Notes on a computed minibinder against a ricin B lectin domain protein

The target is the ricin B lectin domain-containing protein from the mushroom Leucoagaricus leucothites, and the sequence used may be only one domain of it. Ricin B lectin domains are best known for binding sugars. The binder is a minibinder of 63 residues, with a short helix near its start followed by a set of strands joined by loops. Every structure and every outcome below was computed, not measured, so experiments could disagree.

Target sequence: MLKLSIPNTMHTKLFSWLAFTVLSVVQTEFPRSDFVIENVYFPYYASVKNDSTEPGMPLVINDHATQSSYWSYDSVKGNLVNINSISSVLTAPSDDSDRLTIEVPDSTNSKQVWVYQNQNLLNRDNMQLCVTIDLTSPVGFAMRLCDGATGQKFNLVPKAK
Starting design: MIEVEADPNTMEKLEDGDALHVRLPSGEKVLVHVEKAWSDDDAYYATGKDRHGREYNVRAEKQ

Folding the sequences together gives this model.
Amino acid sequence: MLKLSIPNTMHTKLFSWLAFTVLSVVQTEFPRSDFVIENVYFPYYASVKNDSTEPGMPLVINDHATQSSYWSYDSVKGNLVNINSISSVLTAPSDDSDRLTIEVPDSTNSKQVWVYQNQNLLNRDNMQLCVTIDLTSPVGFAMRLCDGATGQKFNLVPKAK
Amino acid sequence: MIEVEADPNTMEKLEDGDALHVRLPSGEKVLVHVEKAWSDDDAYYATGKDRHGREYNVRAEKQ
């Protein structure tokens, strides 16, 4: 006659639940393929002035995708690589400028580390500031306090295959 | 050719290859892709095209 015993496994469910809680903080992800950065409300794309490949060139708005409108996320370094430039990365403004630029990668520069959250593009150097379309500026982009404005909401749209 | 008056503050640092958001007399807002930007003692100037190929002359009188 076989005896039945109840396995003592109820305490393992609690530890699994805690692991799920930690992971739920991640809101959105960068695409794994090349993508355009498109405003949610307007057909405005984050591009590089003159489709330039040169470090130091500013981020500009464009109302259509061009060669410099394509980006790739490096998940190891947190960089947004401009595909047209091959290796230059999106960089938040320096102390002497209000312009976002593409620059040579520098692993010590927190201004090159980006987060995508709730359709906002945030920089690790100052997580209170969001990439913002600023139509009063000739370059069209600035870092501004995150306030939910339409100019701060972006879709990251994968390149069609 | 579309003639547009703009705010001098938006044109002061404008360069070739920039984009300029302008308001037409109709109230339509257009993004102008600047082909040439320059200035003289009196004003800032730009020429460019929108996404539909319409050509613009943009001017802002200096303060």

The starting design had no reliable predicted placement on the target, so none of its contacts could be read. It was the first template. Each variant below was compared with the template of the moment, and replaced it only if it was a better predicted binder.

The first variant carried two edits on neighboring strands, His21 to Leu on strand 2 and Lys29 to Leu on strand 3. What the old side chains touched was unknown, for want of a trusted placement. The variant was a far better predicted binder and became the template. It also had a readable interface: Leu21 packed against the target's Tyr44, Ile61 and Leu135, while Leu29 packed against Phe42, Tyr44 and Leu135, its backbone hydrogen bonding to Tyr44. The likely reason is that two nonpolar side chains suit this largely nonpolar patch better than a polar and a charged one, though the edits were not separated.

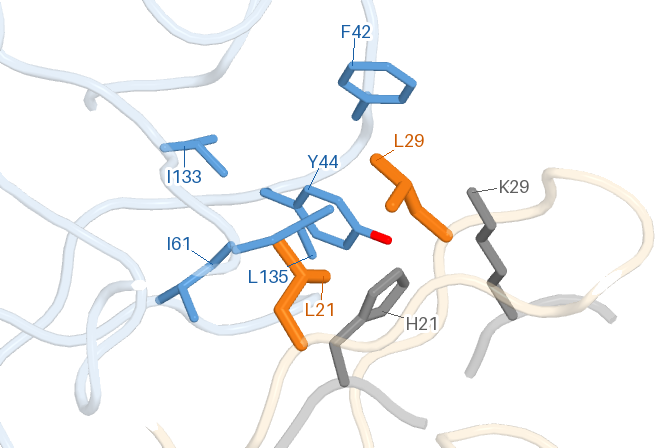
Close-up of His21 to Leu and Lys29 to Leu, with the old side chains gray, the new ones orange and target residues Phe42, Tyr44, Ile61, Ile133 and Leu135 blue. Dashes in these pictures mark polar contacts in a single prediction; the text counts only contacts that most of the models share.

Next came Thr10 to Ile, on the helix. In the template, Thr10 lay against the target's Thr136, Ser137 and Pro138. The variant was a far poorer predicted binder, and the template stayed. Ile10 still touched Thr136 and Pro138 but no longer Ser137, and Leu29 lost its contact with Phe42. These are small losses, and they do not account for so large a fall.

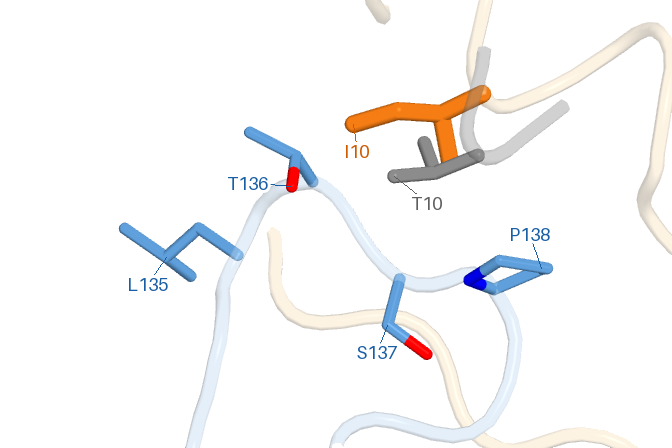
Close-up of Thr10 to Ile, with target residues Leu135, Thr136, Ser137 and Pro138.

Another variant paired Asp7 to Pro, in the loop before the helix, with Glu12 to Tyr, on the helix. Asp7 had rested against the target's Thr136, and Glu12 had no lasting contact. Together the edits made a far poorer predicted binder, and the template was kept. The placement was no longer trustworthy, so there were no new contacts to read. Proline restricts the backbone, which may have disturbed the loop, but Tyr12 could equally be to blame.

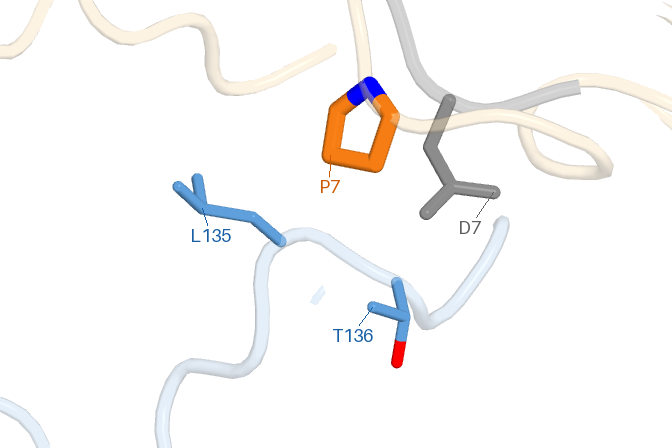
Close-up of Asp7 to Pro, with target residues Leu135 and Thr136.

Three edits followed together: Val4 to Ile on strand 1, Arg23 to Glu on strand 2 and Glu61 to Pro on strand 5. Only Arg23 had been in contact, lying along the target's Leu135. As a predicted binder the variant was far poorer, and it was set aside. None of the three new residues held a steady contact. Thr10 gained a hydrogen bond to the backbone of Leu135 but left Ser137, and Leu29 lost Leu135. A shorter, acidic side chain probably suits Leu135 less well than arginine's long one, but the edits cannot be told apart.

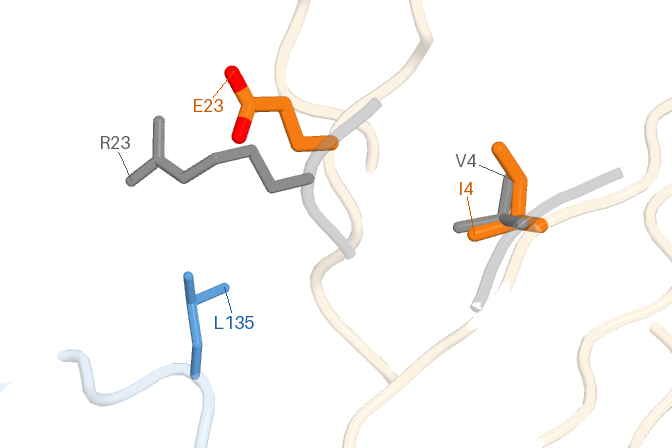
Close-up of Val4 to Ile and Arg23 to Glu, with target residue Leu135.

Val4 to Ile then returned, this time with Thr10 to Asn. Val4 still touched nothing steadily, and Thr10 sat against the target's Thr136, Ser137 and Pro138. This variant too was predicted to bind far more poorly, so the template did not change. With no dependable placement, the contacts offer no explanation, and neither edit can be singled out.

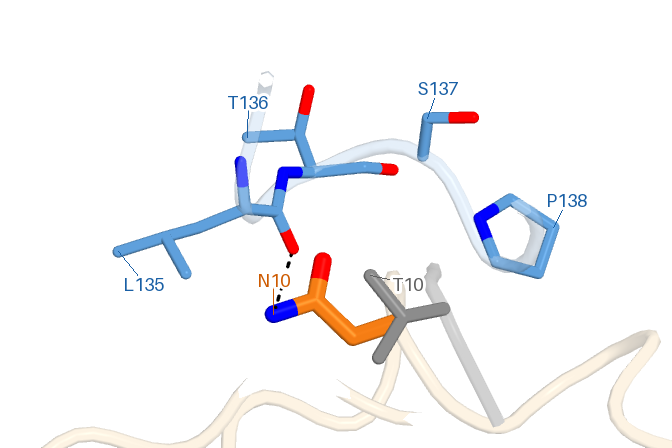
Close-up of Thr10 to Asn, with target residues Leu135, Thr136, Ser137 and Pro138.

Thr10 to Arg was tried alone, putting a long, positively charged side chain where threonine had touched the same three target residues. On this template, it gave a far poorer predicted binder and was not carried forward. The model could not place the complex with confidence, so the cause stays open.

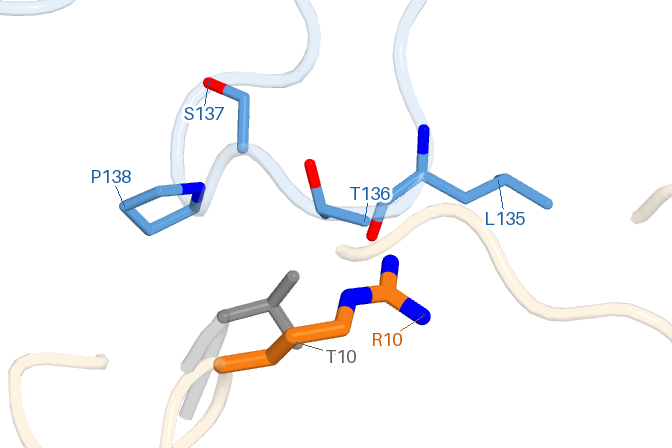
Close-up of Thr10 to Arg, with target residues Leu135, Thr136, Ser137 and Pro138.

The following variant changed Asp18 to Tyr on strand 2, with Leu29 to Ile and Leu31 to Phe on strand 3. Asp18 had formed a salt bridge with the target's Lys49. Leu29 had packed on Phe42, Tyr44 and Leu135, with its backbone bonded to Tyr44, and Leu31 had covered Ile61, Asn62 and Asp63. The result was a far poorer predicted binder, and the template stood. No reliable placement remained. Losing the negative charge opposite Lys49 is one plausible cause, since the other two edits kept nonpolar side chains, but nothing here isolates it.

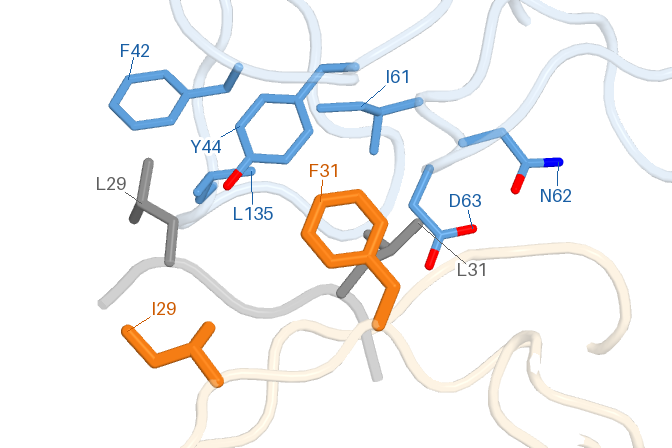
Close-up of Leu29 to Ile and Leu31 to Phe, with target residues Phe42, Tyr44, Ile61, Asn62, Asp63 and Leu135.

Glu15 to Asp, in the loop after the helix, kept the charge and shortened the side chain. Glu15 had paired with the target's Lys49. This variant was predicted to bind about as well as the template, which was retained. Asp15 held no steady contact, while His33 gained packing on Asp63. Asp18 still bridged to Lys49, which may be why so little changed.

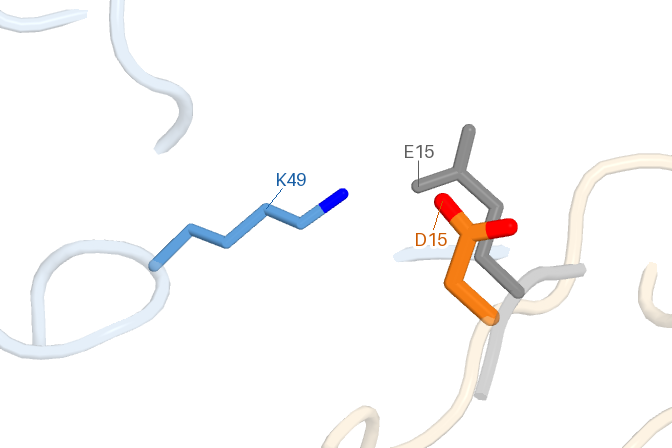
Close-up of Glu15 to Asp, with target residue Lys49.

Two edits came next, Asp7 to Gly in the early loop and His33 to Arg on strand 3. Asp7 had touched the target's Thr136, and His33 had hydrogen bonded to Asp63. The pair gave a far poorer predicted binder, and the template remained. No placement could be trusted, so the fall cannot be assigned to either edit.

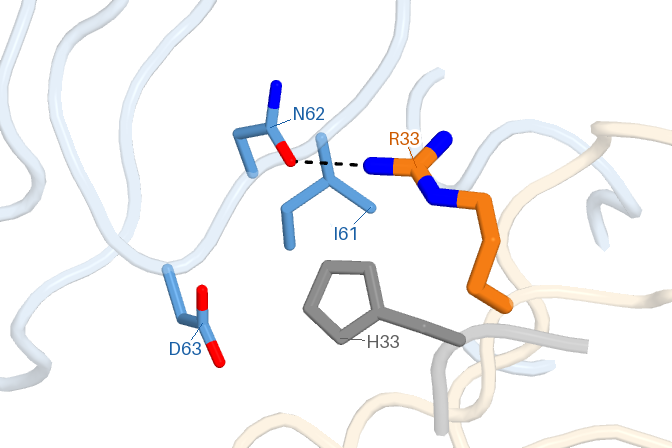
Close-up of His33 to Arg, with target residues Ile61, Asn62 and Asp63.

His33 to Lys tested that strand 3 position alone, again replacing the hydrogen bond to the target's Asp63. Once more the variant was a far poorer predicted binder and was dropped. A positive charge near an acid might be expected to help, so charge alone does not explain the result, and there was no confident placement to consult.

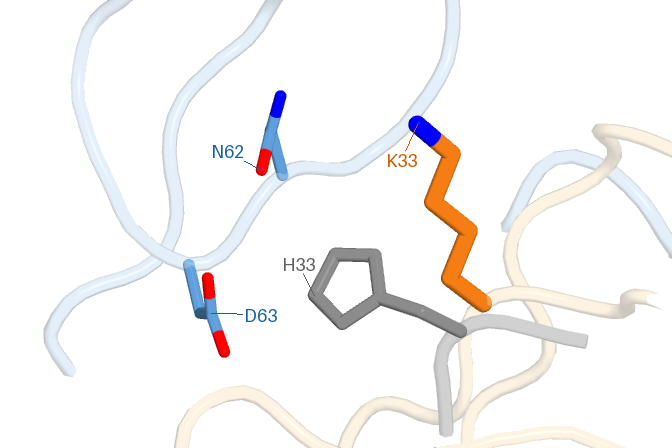
Close-up of His33 to Lys, with target residues Asn62 and Asp63.

Leu21 to Tyr went back to strand 2, where Leu21 packed on the target's Tyr44, Ile61 and Leu135. Predicted binding became far poorer, and leucine stayed in the template. Tyr21 packed on Tyr44 and Leu135 and hydrogen bonded to Tyr44, but it lost Ile61. The binder also shifted: Leu29 lost both Phe42 and its backbone bond to Tyr44, while Asp18 gained a salt bridge with Arg99. Tyrosine is larger and more polar than leucine, so it probably fits this pocket of contacts less well.

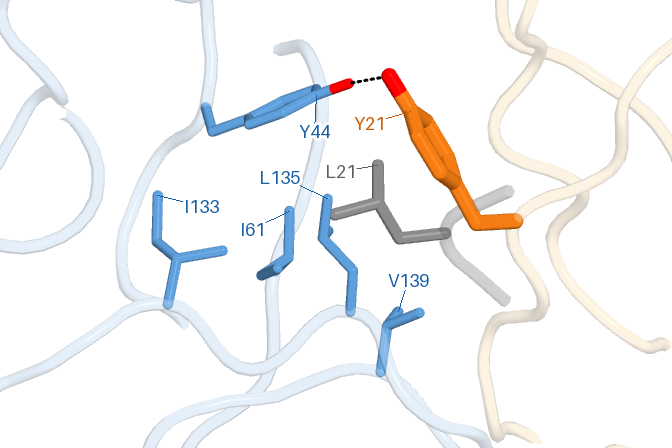
Close-up of Leu21 to Tyr, with target residues Tyr44, Ile61, Ile133, Leu135 and Val139.

Thr10 to Val and Arg23 to Met were then combined. Thr10 had touched the target's Thr136, Ser137 and Pro138, and Arg23 had packed on Leu135. The variant and the template came out about level as predicted binders, so the template was unchanged. Val10 kept Thr136 and Pro138, and Met23 kept Leu135. Leu31 gained contacts with Tyr44 as Leu21 lost its own, so the interface was largely traded like for like.

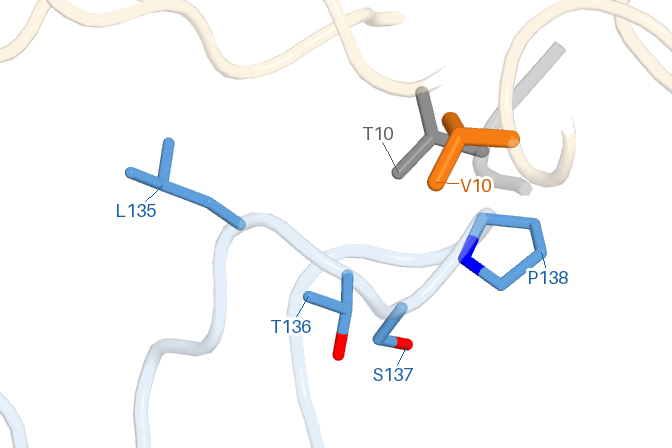
Close-up of Thr10 to Val, with target residues Leu135, Thr136, Ser137 and Pro138.

Lys13 to Glu reversed a charge in the loop after the helix, where Lys13 had no steady contact. It was a better predicted binder and became the new template. Glu13 formed a salt bridge with the target's Arg99, and the likely gain is simply that opposite charges attract where two positive ones would not.

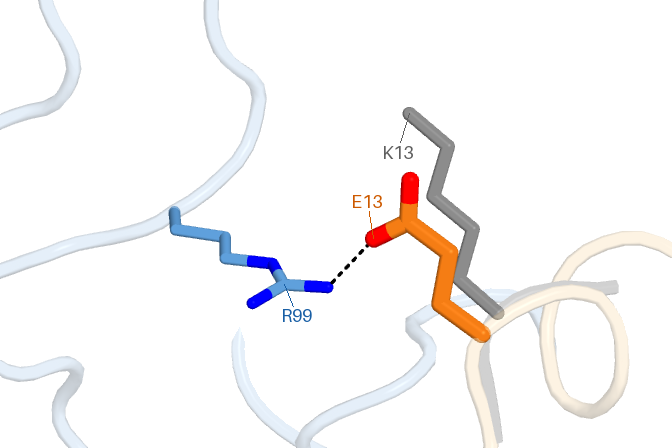
Close-up of Lys13 to Glu, with target residue Arg99.

On that template, Val4 to Ile, Thr10 to Arg and Ala19 to Thr were made together. Val4 had no steady contact, Thr10 touched the target's Thr136, Ser137 and Pro138, and Ala19, on strand 2, only grazed Ile61 and Pro138. This was a better predicted binder, and all three edits were carried forward. Arg10 hydrogen bonded to the backbone of Leu135 and Ser137 and packed on Leu135, and Thr19 hydrogen bonded to the backbone of Ile61. Those added polar contacts may explain the gain. Arg10 had failed alone on an earlier template, so its value seems to depend on its surroundings, but which change mattered is unknown.

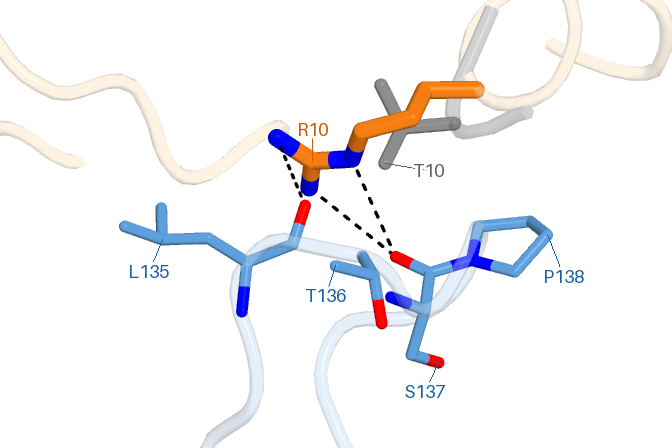
Close-up of Thr10 to Arg, with target residues Leu135, Thr136, Ser137 and Pro138.

Glu13 to Tyr, Val22 to Ala and Leu31 to Glu formed the next variant. Glu13 held the target's Arg99, Val22 brushed Leu135, and Leu31 packed on Ile61, Asn62 and Asp63. It was a far poorer predicted binder, and the template was kept. The binder settled in a different place, with Glu31 against Ser87 and neither Tyr13 nor Ala22 in steady contact. An acidic side chain is a poor match for Ile61 and Asp63, which may have contributed.

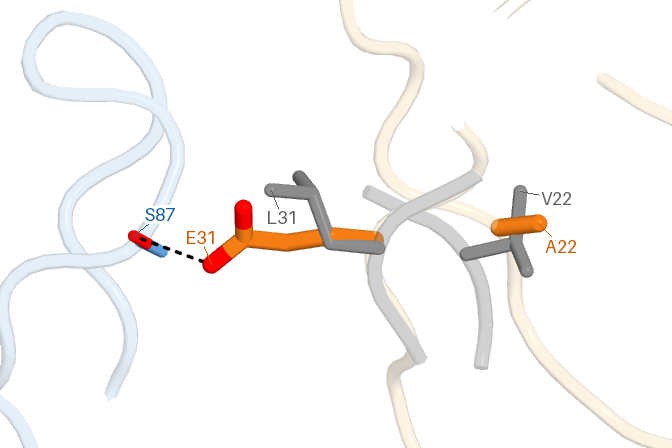
Close-up of Val22 to Ala and Leu31 to Glu, with the old binder laid onto the new pose and target residue Ser87.

Another triple variant had Glu15 to Asp, Asp18 to Tyr and Thr19 to Ala. Both acids had bridged to the target's Lys49, and Thr19 had bonded to the backbone of Ile61. Predicted binding was far poorer, and the template held. Asp15 kept its salt bridge. Tyr18 packed on Lys49, Pro58, Val60 and Val139 and hydrogen bonded to Arg99, but Ala19 lost the bond at Ile61, and Arg10, Arg23 and Arg51 each lost a contact. The new tyrosine contacts evidently did not make up for the whole set of losses.

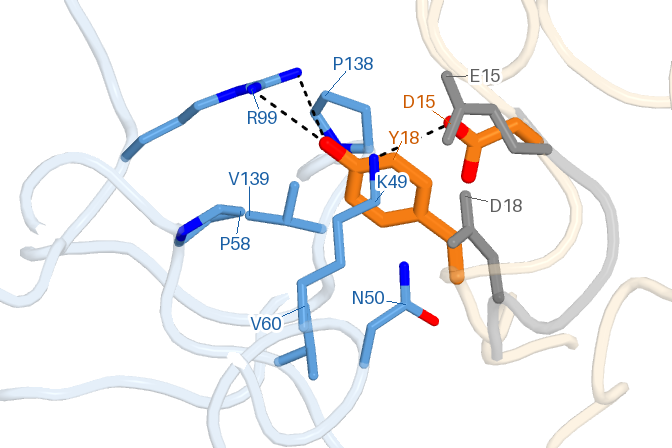
Close-up of Glu15 to Asp and Asp18 to Tyr, with target residues Lys49, Asn50, Pro58, Val60, Arg99, Pro138 and Val139.

Arg10 to Ser and Leu29 to Arg came together. Arg10 held the backbone of the target's Leu135 and Ser137, and Leu29 packed on Phe42 and Leu135, with its backbone bonded to Tyr44. The pair made a far poorer predicted binder and was not adopted. Ser10 touched only Thr136, and Arg29 kept only Phe42. A charged side chain probably suits this nonpolar patch poorly, though the loss of Arg10 may have counted too.

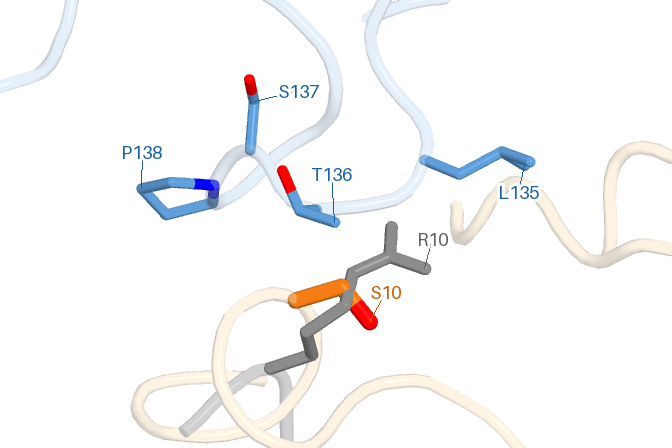
Close-up of Arg10 to Ser, with target residues Leu135, Thr136, Ser137 and Pro138.

The best design overall was therefore the variant that brought in Ile4, Arg10 and Thr19, on top of Leu21, Leu29 and Glu13. It is a far better predicted binder than the starting design, with a confident predicted interface.

Final design: MIEIEADPNRMEELEDGDTLLVRLPSGELVLVHVEKAWSDDDAYYATGKDRHGREYNVRAEKQ

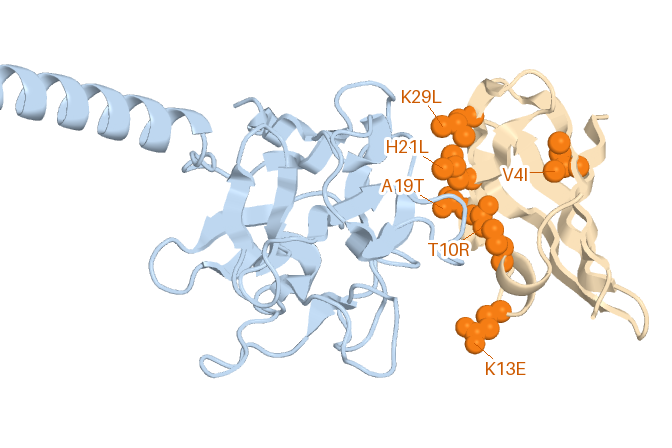
The whole final complex, with the target pale blue, the binder pale orange and the side chains that differ from the start as orange spheres.

What does this target want from a binder? The predictions favor a nonpolar center, with leucine at binder positions 21, 29 and 31 facing the target's Phe42, Tyr44, Ile61 and Leu135. Tyrosine at 21 was poorer on its own, while charged residues at 29 and 31 lost only in company. Around that center they favor acids: Glu13 for Arg99, and Glu15 and Asp18 for Lys49. Aspartate at 15 did about as well alone, and both variants with tyrosine at 18 lost, though always alongside other edits.

At the edges, side chains that bond to the target's backbone look useful, namely Arg10 at Leu135 and Ser137 and Thr19 at Ile61. Position 10 is sensitive to context, so it is best judged with its neighbors in place. Position 23 favors a long side chain on Leu135, where arginine and methionine both served. His33, beside Asp63, is best left alone, since lysine was far poorer and arginine failed in a pair. Arg51, which touches Pro43 and Asp63, was never edited, so its importance remains untested.